# Side-chain substitutions in a minibinder against an ASCH domain protein

The target is an ASCH domain-containing protein from a Trueperaceae bacterium, and the sequence used may be a single domain of it.

Target sequence: MDARPLIERFVAAALADTPIDVAGRTLHTWDEGDAPAHATSRLGRILAGDQRASALPLAVLRADGNDVPAEGDLLVVGDGHDRPRAVVEVIEQRVVPFDLVDELFAADCGEGDLSLRQWRETHHAAFERQARRAGAVDPRLPVVTIRFRLVYPRLLGA

Its site combines a strand running from L27 to D31, a largely nonpolar helical face around I7, F10 and A14, and a loop bearing D82, R83 and P84. The binder is a 63-residue miniprotein.

Starting binder sequence: MKLKNAKDDFEYLIKFIETKLNNVKDKKKKKKVIKTFTEVAKEYDDEDGKKALKYLEEYKKKN

Modelled complex:
């Protein structure tokens, strides 16, 4: 049997004092690209329990050759300053047209006034532009939606 | 949101060890966590294992 990569063993060891069994789970890194201030703000919302969901265009994952996260996968969340700070577990993943993202999901993203209207205003043009740059032609703008729970650290919910 | 597969990113992801260790304030618990990471790293007879052991030793000297 192939040995697991050391980094997966390290993440598993770091999570050993949680109730989650992380053996064999796929790891992803979650980054806001070139916008460190956005990553720092996102990390803060996740640690505070204010953000429990996020989304991106399906076409971007496909064009970059990155896997769509599955339920049970782990996302390693950075602080925007080249340091991983948190781990979240994917508890729900869907692919839906942009217009079918609903109020409960928008509220779970923890952004702005939590409304679907503001969520759409914030994301529509950016997701459309990202999908076009990725070569997408589907006018429904398929979006990968991810709900997650904080696994590490557990200090803010204790 | 920008997701990537976590492959070939050892140097970025090894910093997660420091994040874990810095969040453990009890000296006895911190030593136990360092021991756990050290035992795992020793199972690897490759460059990643060597880098991890060196990283852990440097962390111990500073803390």
């Amino acid at each position: 049997m192939d040995a697991r990569p050391l980094i997966e063993r390290f993440v598993a060891a770091a999570l050993a004092d949680t109730p989650i069994d992380v053996a064999g789970r796929t790891l992803h890194t979650w980054d806001e690209g070139d916008a460190p201030a956005h990553a720092t703000s996102r990390l803060g919302r996740i640690l505070a329990g204010d953000q429990r969901a996020s989304a991106l265009p399906l076409a971007v994952l496909r064009a970059d050759g990155n896997d769509v996260p599955a339920e049970g996968d782990l996302l390693v969340v950075g602080d925007g300053h080249d340091r991983p700070r948190a781990v979240v577990e994917v508890i729900e993943q869907r692919v839906v047209p942009f217009d079918l993202v609903d109020e409960l999901f928008a509220a779970d993203c923890g952004e702005g006034d939590l409304s679907l209207r503001q969520w759409r205003e914030t994301h529509h043009a950016a997701f459309e532009r990202q999908a076009r740059r990725a070569g997408a032609v589907d006018p429904r703008l398929p979006v990968v939606t991810i709900r997650f729970r904080l696994v590490y650290p557990r200090l803010l919910g204790a | 949101m920008k997701l990537k597969n976590a492959k070939d990113d050892f140097e970025y992801l090894i910093k997660f060890i420091e994040t874990k260790l810095n969040n453990v304030k009890d000296k006895k618990k911190k030593k136990k966590v360092i021991k756990t990471f050290t035992e795992v790293a020793k199972e690897y007879d490759d460059e990643d294992g060597k880098k991890a052991l060196k990283y852990l030793e440097e962390y111990k000297k500073k803390n």

The binder's N-terminal strand pairs with the target strand, its first helix lies between the target's helix and loop, and its second helix covers target R9 and F10. All structures and binding effects here are computed estimates, which only experiments could confirm. Each trial makes substitutions in the running best, initially the starting design, and is compared with it.

## The strand and the helical face

In trial 1, L3I+V40I ranks better and becomes the running best. Binder I3 keeps the leucine's contacts with target W30, L61 and P69 and trades L75 for H28, while binder I40 rests against target R9 and F10 as valine did. Both new side chains branch at the β-carbon, a shape that suits strands and may fit these surfaces more closely, but their contributions cannot be separated.

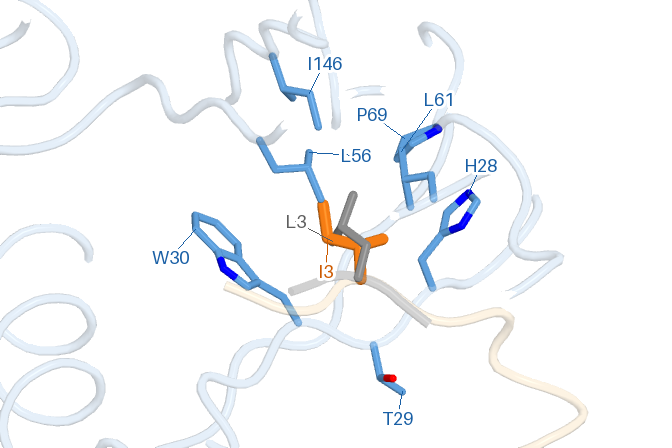
L3I near target H28, W30, L61 and P69, with the old side chain in gray, the new one in orange and target residues in blue. Each close-up shows one of several predicted models, with close polar atoms joined by dashes; a bond that most other predictions lack is treated as absent in the text.

Trial 2, Y12W+A41L, ranks far worse, and no reliable binding mode emerges. In the running best, binder Y12 lies against target T29 and the D82–P84 loop, and binder A41 meets target F10. Both replacements are bulkier, so crowding at either site is plausible.

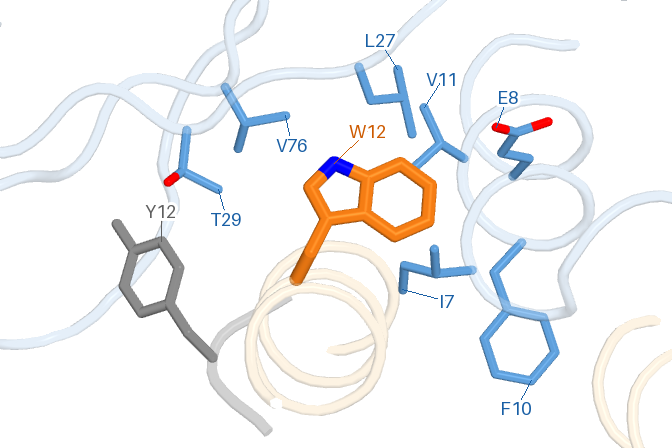
Y12W overlaid on the earlier design's pose, near target I7, T29 and V76.

Y44R+G49H, in trial 3, is expected to hurt binding. Binder Y44 covers target P5 and L6 and hydrogen-bonds to R9 and the R4 backbone, whereas arginine reaches toward target M1 and D2. Binder H49 makes fuller contact with target L6 than glycine does, which may not compensate for losing the aromatic ring.

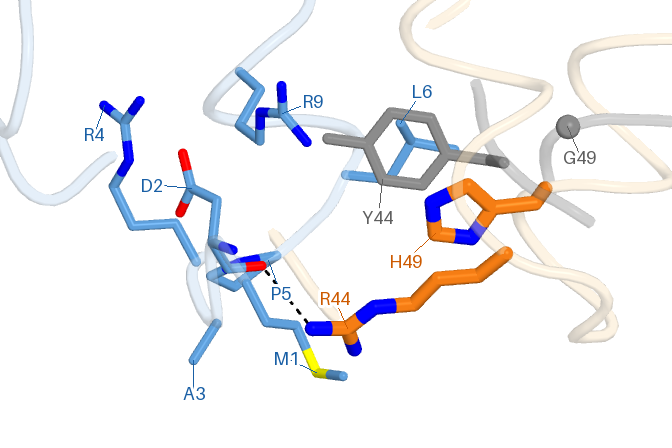
Y44R+G49H beside the target's N-terminal residues, including M1, D2, P5 and L6.

Trial 4 introduces L13Y+A41P, which is predicted to diminish binding sharply. The variant cannot be placed with confidence. Tyrosine may be too large for the space that binder L13 fills among target I7, T29 and V76, and proline at 41 could distort the binder helix facing target F10.

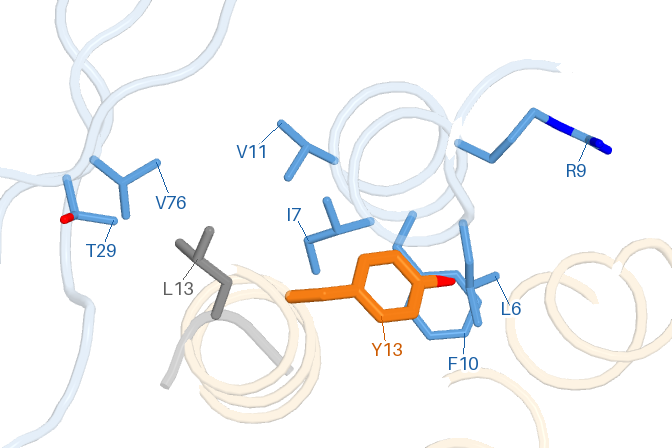
L13Y overlaid on the earlier design's pose, among target I7, T29 and V76.

With E18D+I40L, trial 5 ranks far worse and yields no dependable model of the complex. Aspartate shortens the binder side chain that forms a salt bridge with target R83, and leucine moves the branch point of the one lying on target R9 and F10. Both substitutions are conservative, and the earlier contacts do not explain so large an effect.

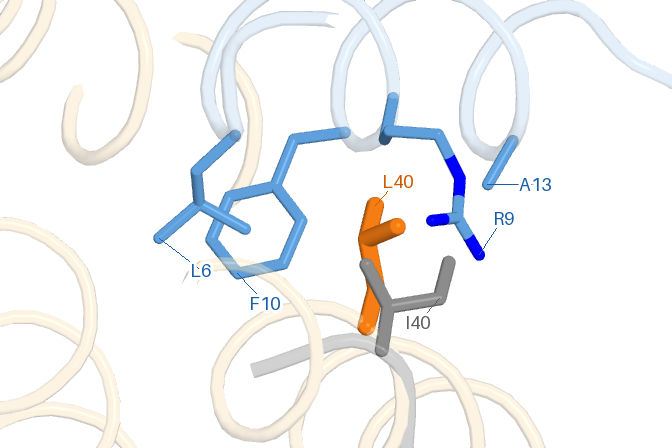
I40L overlaid on the earlier design's pose, beside target R9 and F10.

N5Y+Y12N is expected to hurt binding badly in trial 6, where the binder's position becomes uncertain. Binder N5 normally contacts target N66 and hydrogen-bonds to the D67 backbone, an arrangement that tyrosine may be too long to reproduce. Asparagine at 12 also removes the broad ring that spans target T29 and the D82–P84 loop.

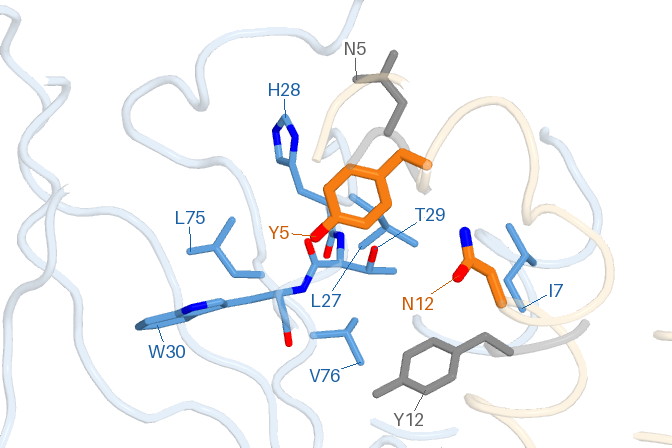
N5Y+Y12N overlaid on the earlier design's pose, near target L27, H28, T29 and W30.

Trial 7, K2Y+G49N, also ranks far worse, without a trustworthy pose. Binder K2 pairs with target D31 through the backbone, and binder G49 only grazes target L6, so the contacts offer little explanation. Asparagine might crowd a spot where the binder's third helix has room only for glycine.

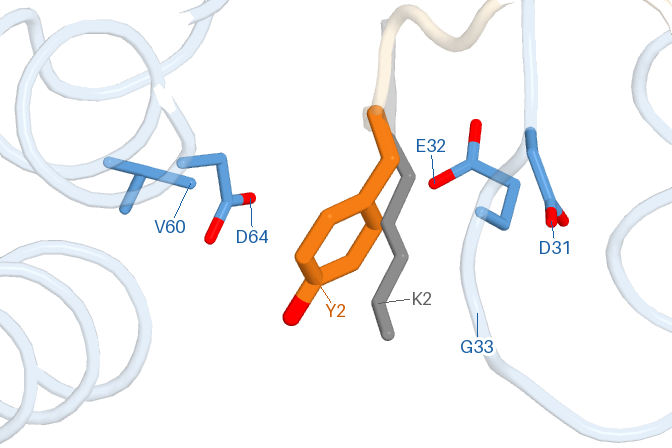
K2Y near target D31, E32 and D64.

## The first helix and the adjoining strand

In trial 8, L13I+E18D is predicted to boost binding, and both substitutions join the running best. Binder I13 touches the same target residues as leucine (I7, T29 and V76), and binder D18 retains the salt bridge to target R83. Binder A6 also gains contact with target H28. With the direct partners unchanged, a subtly closer fit is the likely reason, though neither substitution can be credited alone. Because E18D is tolerated here, I40L becomes the likelier cause of the loss in trial 5.

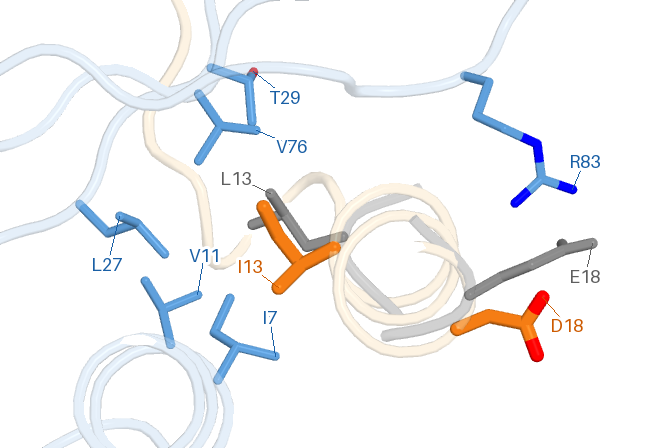
L13I+E18D with target I7, T29, V76 and R83.

Y12K+F16I ranks far worse in trial 9. Binder K12 only brushes the target where tyrosine lay firmly against T29 and the D82–P84 loop. Binder F16 sits in a hydrophobic pocket formed by target V11, V76, P84, V87 and Y152, but isoleucine keeps only P84 and turns toward I7 and F10. Neither replacement seems able to cover the surface of an aromatic ring.

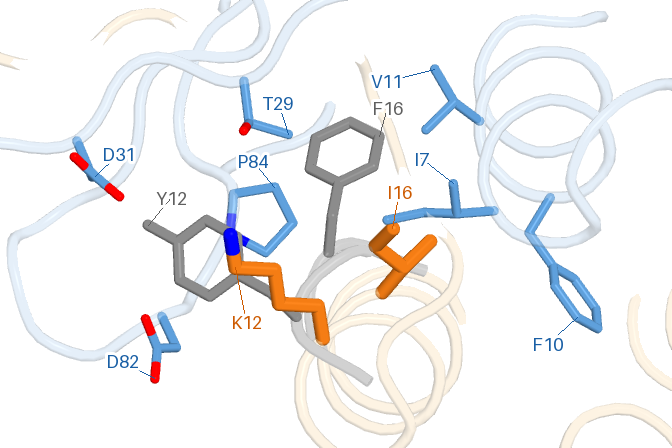
Y12K+F16I near target I7, F10, T29, D82 and P84.

Trial 10 pairs N5K+F16I and is predicted to diminish binding greatly. Binder K5 leaves target N66 and D67 for T26, and binder I16 again fails to reach target V76, V87 and Y152. The hydrogen bond from binder D9 to target T29 also disappears, suggesting that the first helix settles differently.

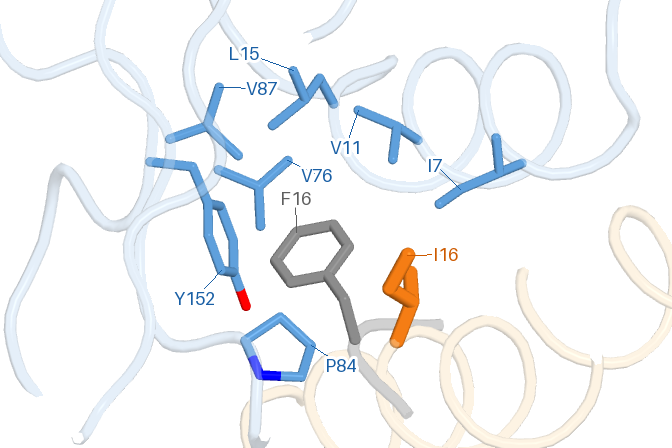
F16I among target I7, V11, P84, V87 and Y152.

## The strand and its junction with the helix

A6V+N22S, in trial 11, ranks far worse. Binder V6 keeps the backbone pairing with target L27 but exchanges contact with H28 for I7 and E8, while binder D9, F10 and Y12 lose their contacts with target T29, I7 and D82, respectively. Binder position 22 has no lasting target contact in either form, so the extra bulk at 6 is the more probable cause.

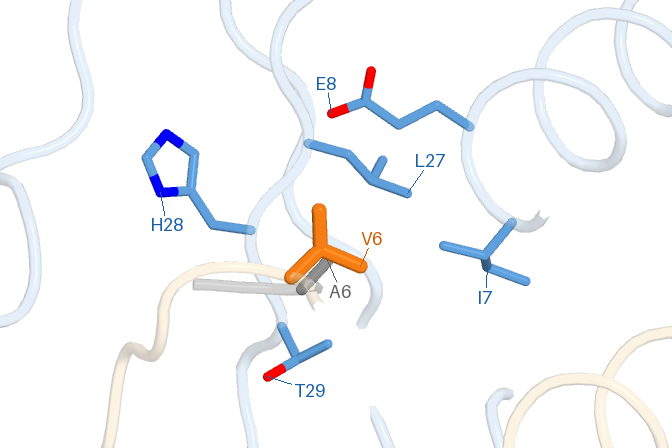
A6V beside target I7, E8, L27 and H28.

In trial 12, N5K+A6V is expected to hurt binding severely. Binder K5 gives up target N66 and D67 to lie against T26 and H28, and binder V6 adds contact with target I7 while keeping L27 and H28. Losing the asparagine's hydrogen bonds may loosen the end of the strand, although valine could contribute too.

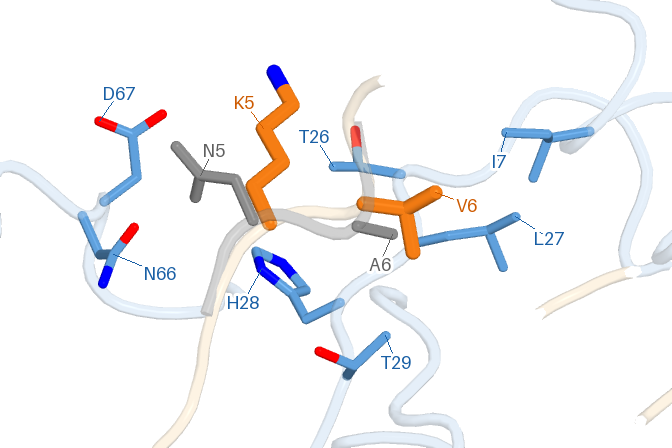
N5K+A6V with target T26, L27, H28, N66 and D67.

Trial 13, I3L+D9N, ranks far worse as well. Restoring the starting leucine at binder position 3 loses target H28 but adds L56 and L75, and binder N9 still hydrogen-bonds to target T29. These contacts do not account for the drop, which could reflect the lost β-branching, the lost negative charge, or both.

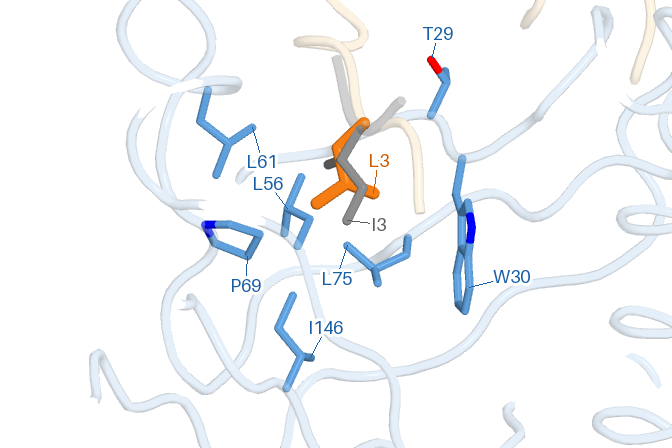
I3L among target W30, L56, L61, P69 and L75.

F16I+N22S is predicted to diminish binding strongly in trial 14. Binder I16 touches target I7, V11 and P84 but misses V76, V87 and Y152, and binder S22 makes no stable contact. The same pocket contacts vanish in every F16I variant, which points to incomplete filling as a shared cause, though F16I is never tested alone.

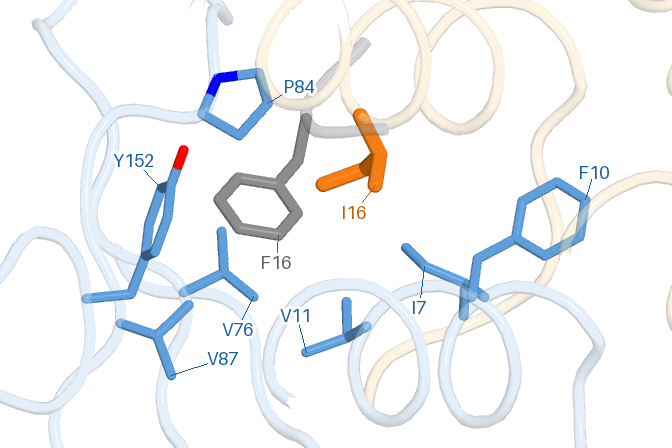
F16I with target I7, V11, V76, P84, V87 and Y152.

## The aromatic pocket and the interface rim

Trial 15 makes K2L+F16M and ranks far worse, with no convincing placement of the binder. Methionine is hydrophobic but flexible, and may not fill the pocket by target V87 and Y152 as the flat ring of binder F16 does. Leucine at 2 also removes a positive charge near target D31.

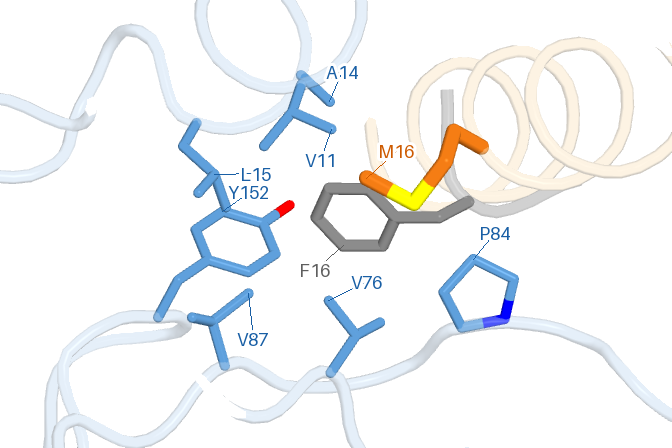
F16M near target V11, V76, P84, V87 and Y152.

For A6I+K20M, in trial 16, the prediction is a large loss of binding. Binder I6, like valine, reaches target I7; it also loses target H28, and binder D9 no longer hydrogen-bonds to target T29. Binder M20 stays against target A14 and Y152 but cannot make lysine's hydrogen bond to the A14 backbone. Either crowding at 6 or the missing amine could be responsible.

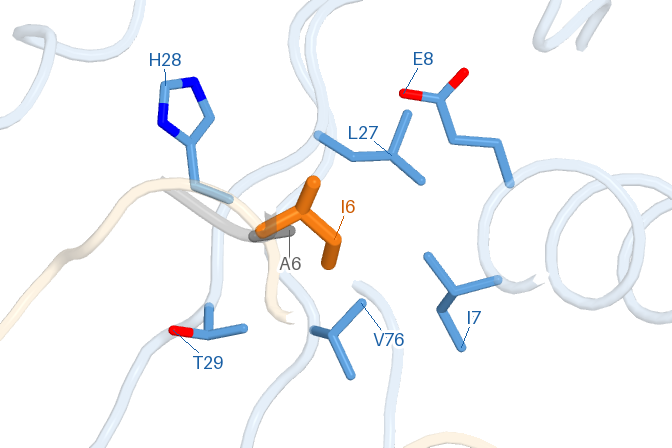
A6I beside target I7, L27 and H28.

K2R+E43W ranks far worse in trial 17 and leaves the binding mode unresolved. Arginine preserves the charge at binder position 2, whereas tryptophan cannot replace the salt bridge between binder E43 and target R9. That makes E43W the more natural suspect, although no variant separates the two.

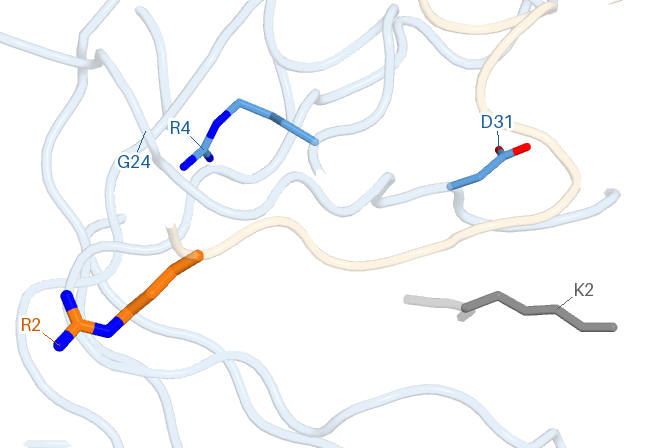
K2R overlaid on the earlier design's pose, with target R4, G24 and D31.

In trial 18, I3F+N5K is expected to hurt binding considerably. Binder F3 loses target H28 but adds L56, L75 and I146, and binder K5 forms a salt bridge with target D67 while abandoning N66. Binder A6, D9 and F10 lose contacts with target H28, T29 and I7, respectively, so the local gains may come at the cost of displacing the strand–helix junction.

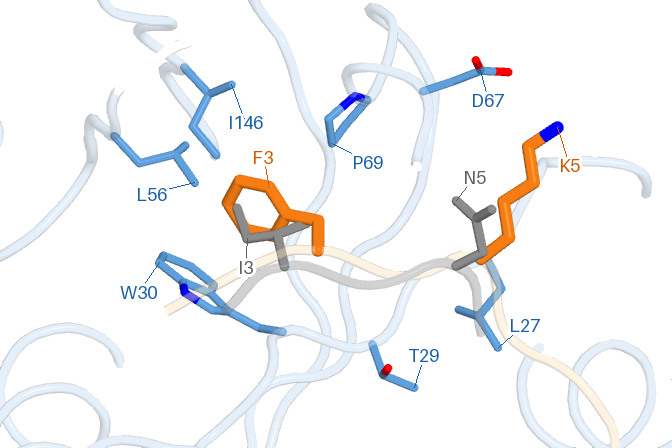
I3F+N5K near target W30, L56, D67, P69 and I146.

Trial 19, D9R+E43D, ranks far worse, and the complex is not modelled with confidence. Arginine reverses the charge and extends the reach of binder D9, which hydrogen-bonds to target T29. Aspartate at binder position 43 may also be too short to reach target R9.

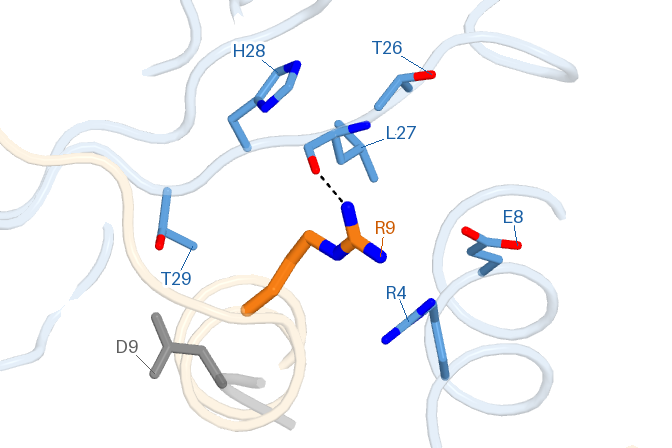
D9R overlaid on the earlier design's pose, near target R4, E8 and T29.

## The complete interface

The best design overall comes from trial 8 and carries L3I+L13I+E18D+V40I. It ranks far better than the starting design, and its interface is predicted with confidence.

Final binder sequence: MKIKNAKDDFEYIIKFIDTKLNNVKDKKKKKKVIKTFTEIAKEYDDEDGKKALKYLEEYKKKN

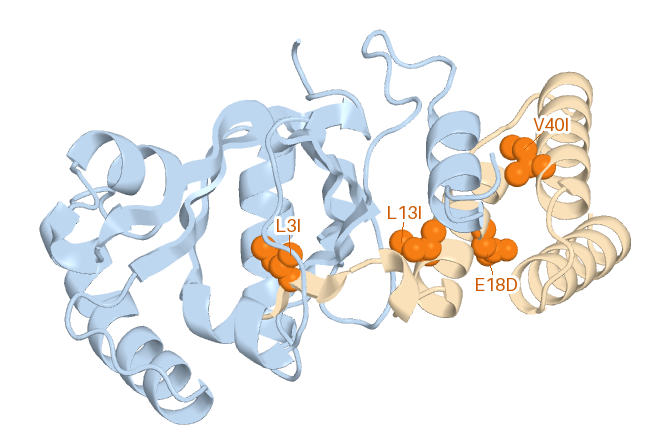
The final complex, with the target in pale blue, the binder in pale orange and side chains that differ from the start as orange spheres.

Since substitutions are tested in pairs, preferences at single positions remain inferences. Along the target's L27–D31 strand, the predictions favor backbone pairing with a binder strand that has isoleucine at 3 against target W30, asparagine at 5 for target N66 and D67, and a small alanine at 6. An aspartate at 9 links the following loop to target T29.

On the binder helices, they favor aromatic Y12, F16 and Y44 against the target's D82–P84 loop, V87/Y152 pocket and P5/L6 patch, respectively. Isoleucine suits binder position 13, between target I7 and V76, and position 40, over target F10. At the rim, binder D18 and E43 meet target R83 and R9, and binder K20 hydrogen-bonds to the target A14 backbone.

The predictions argue against enlarging binder positions 6, 41 and 49, replacing those aromatic rings or N5, and disturbing the rim's polar pairings. In these models, a side chain that touches more of the target is not necessarily an improvement, and the favored substitutions are small changes of shape that preserve the existing chemistry.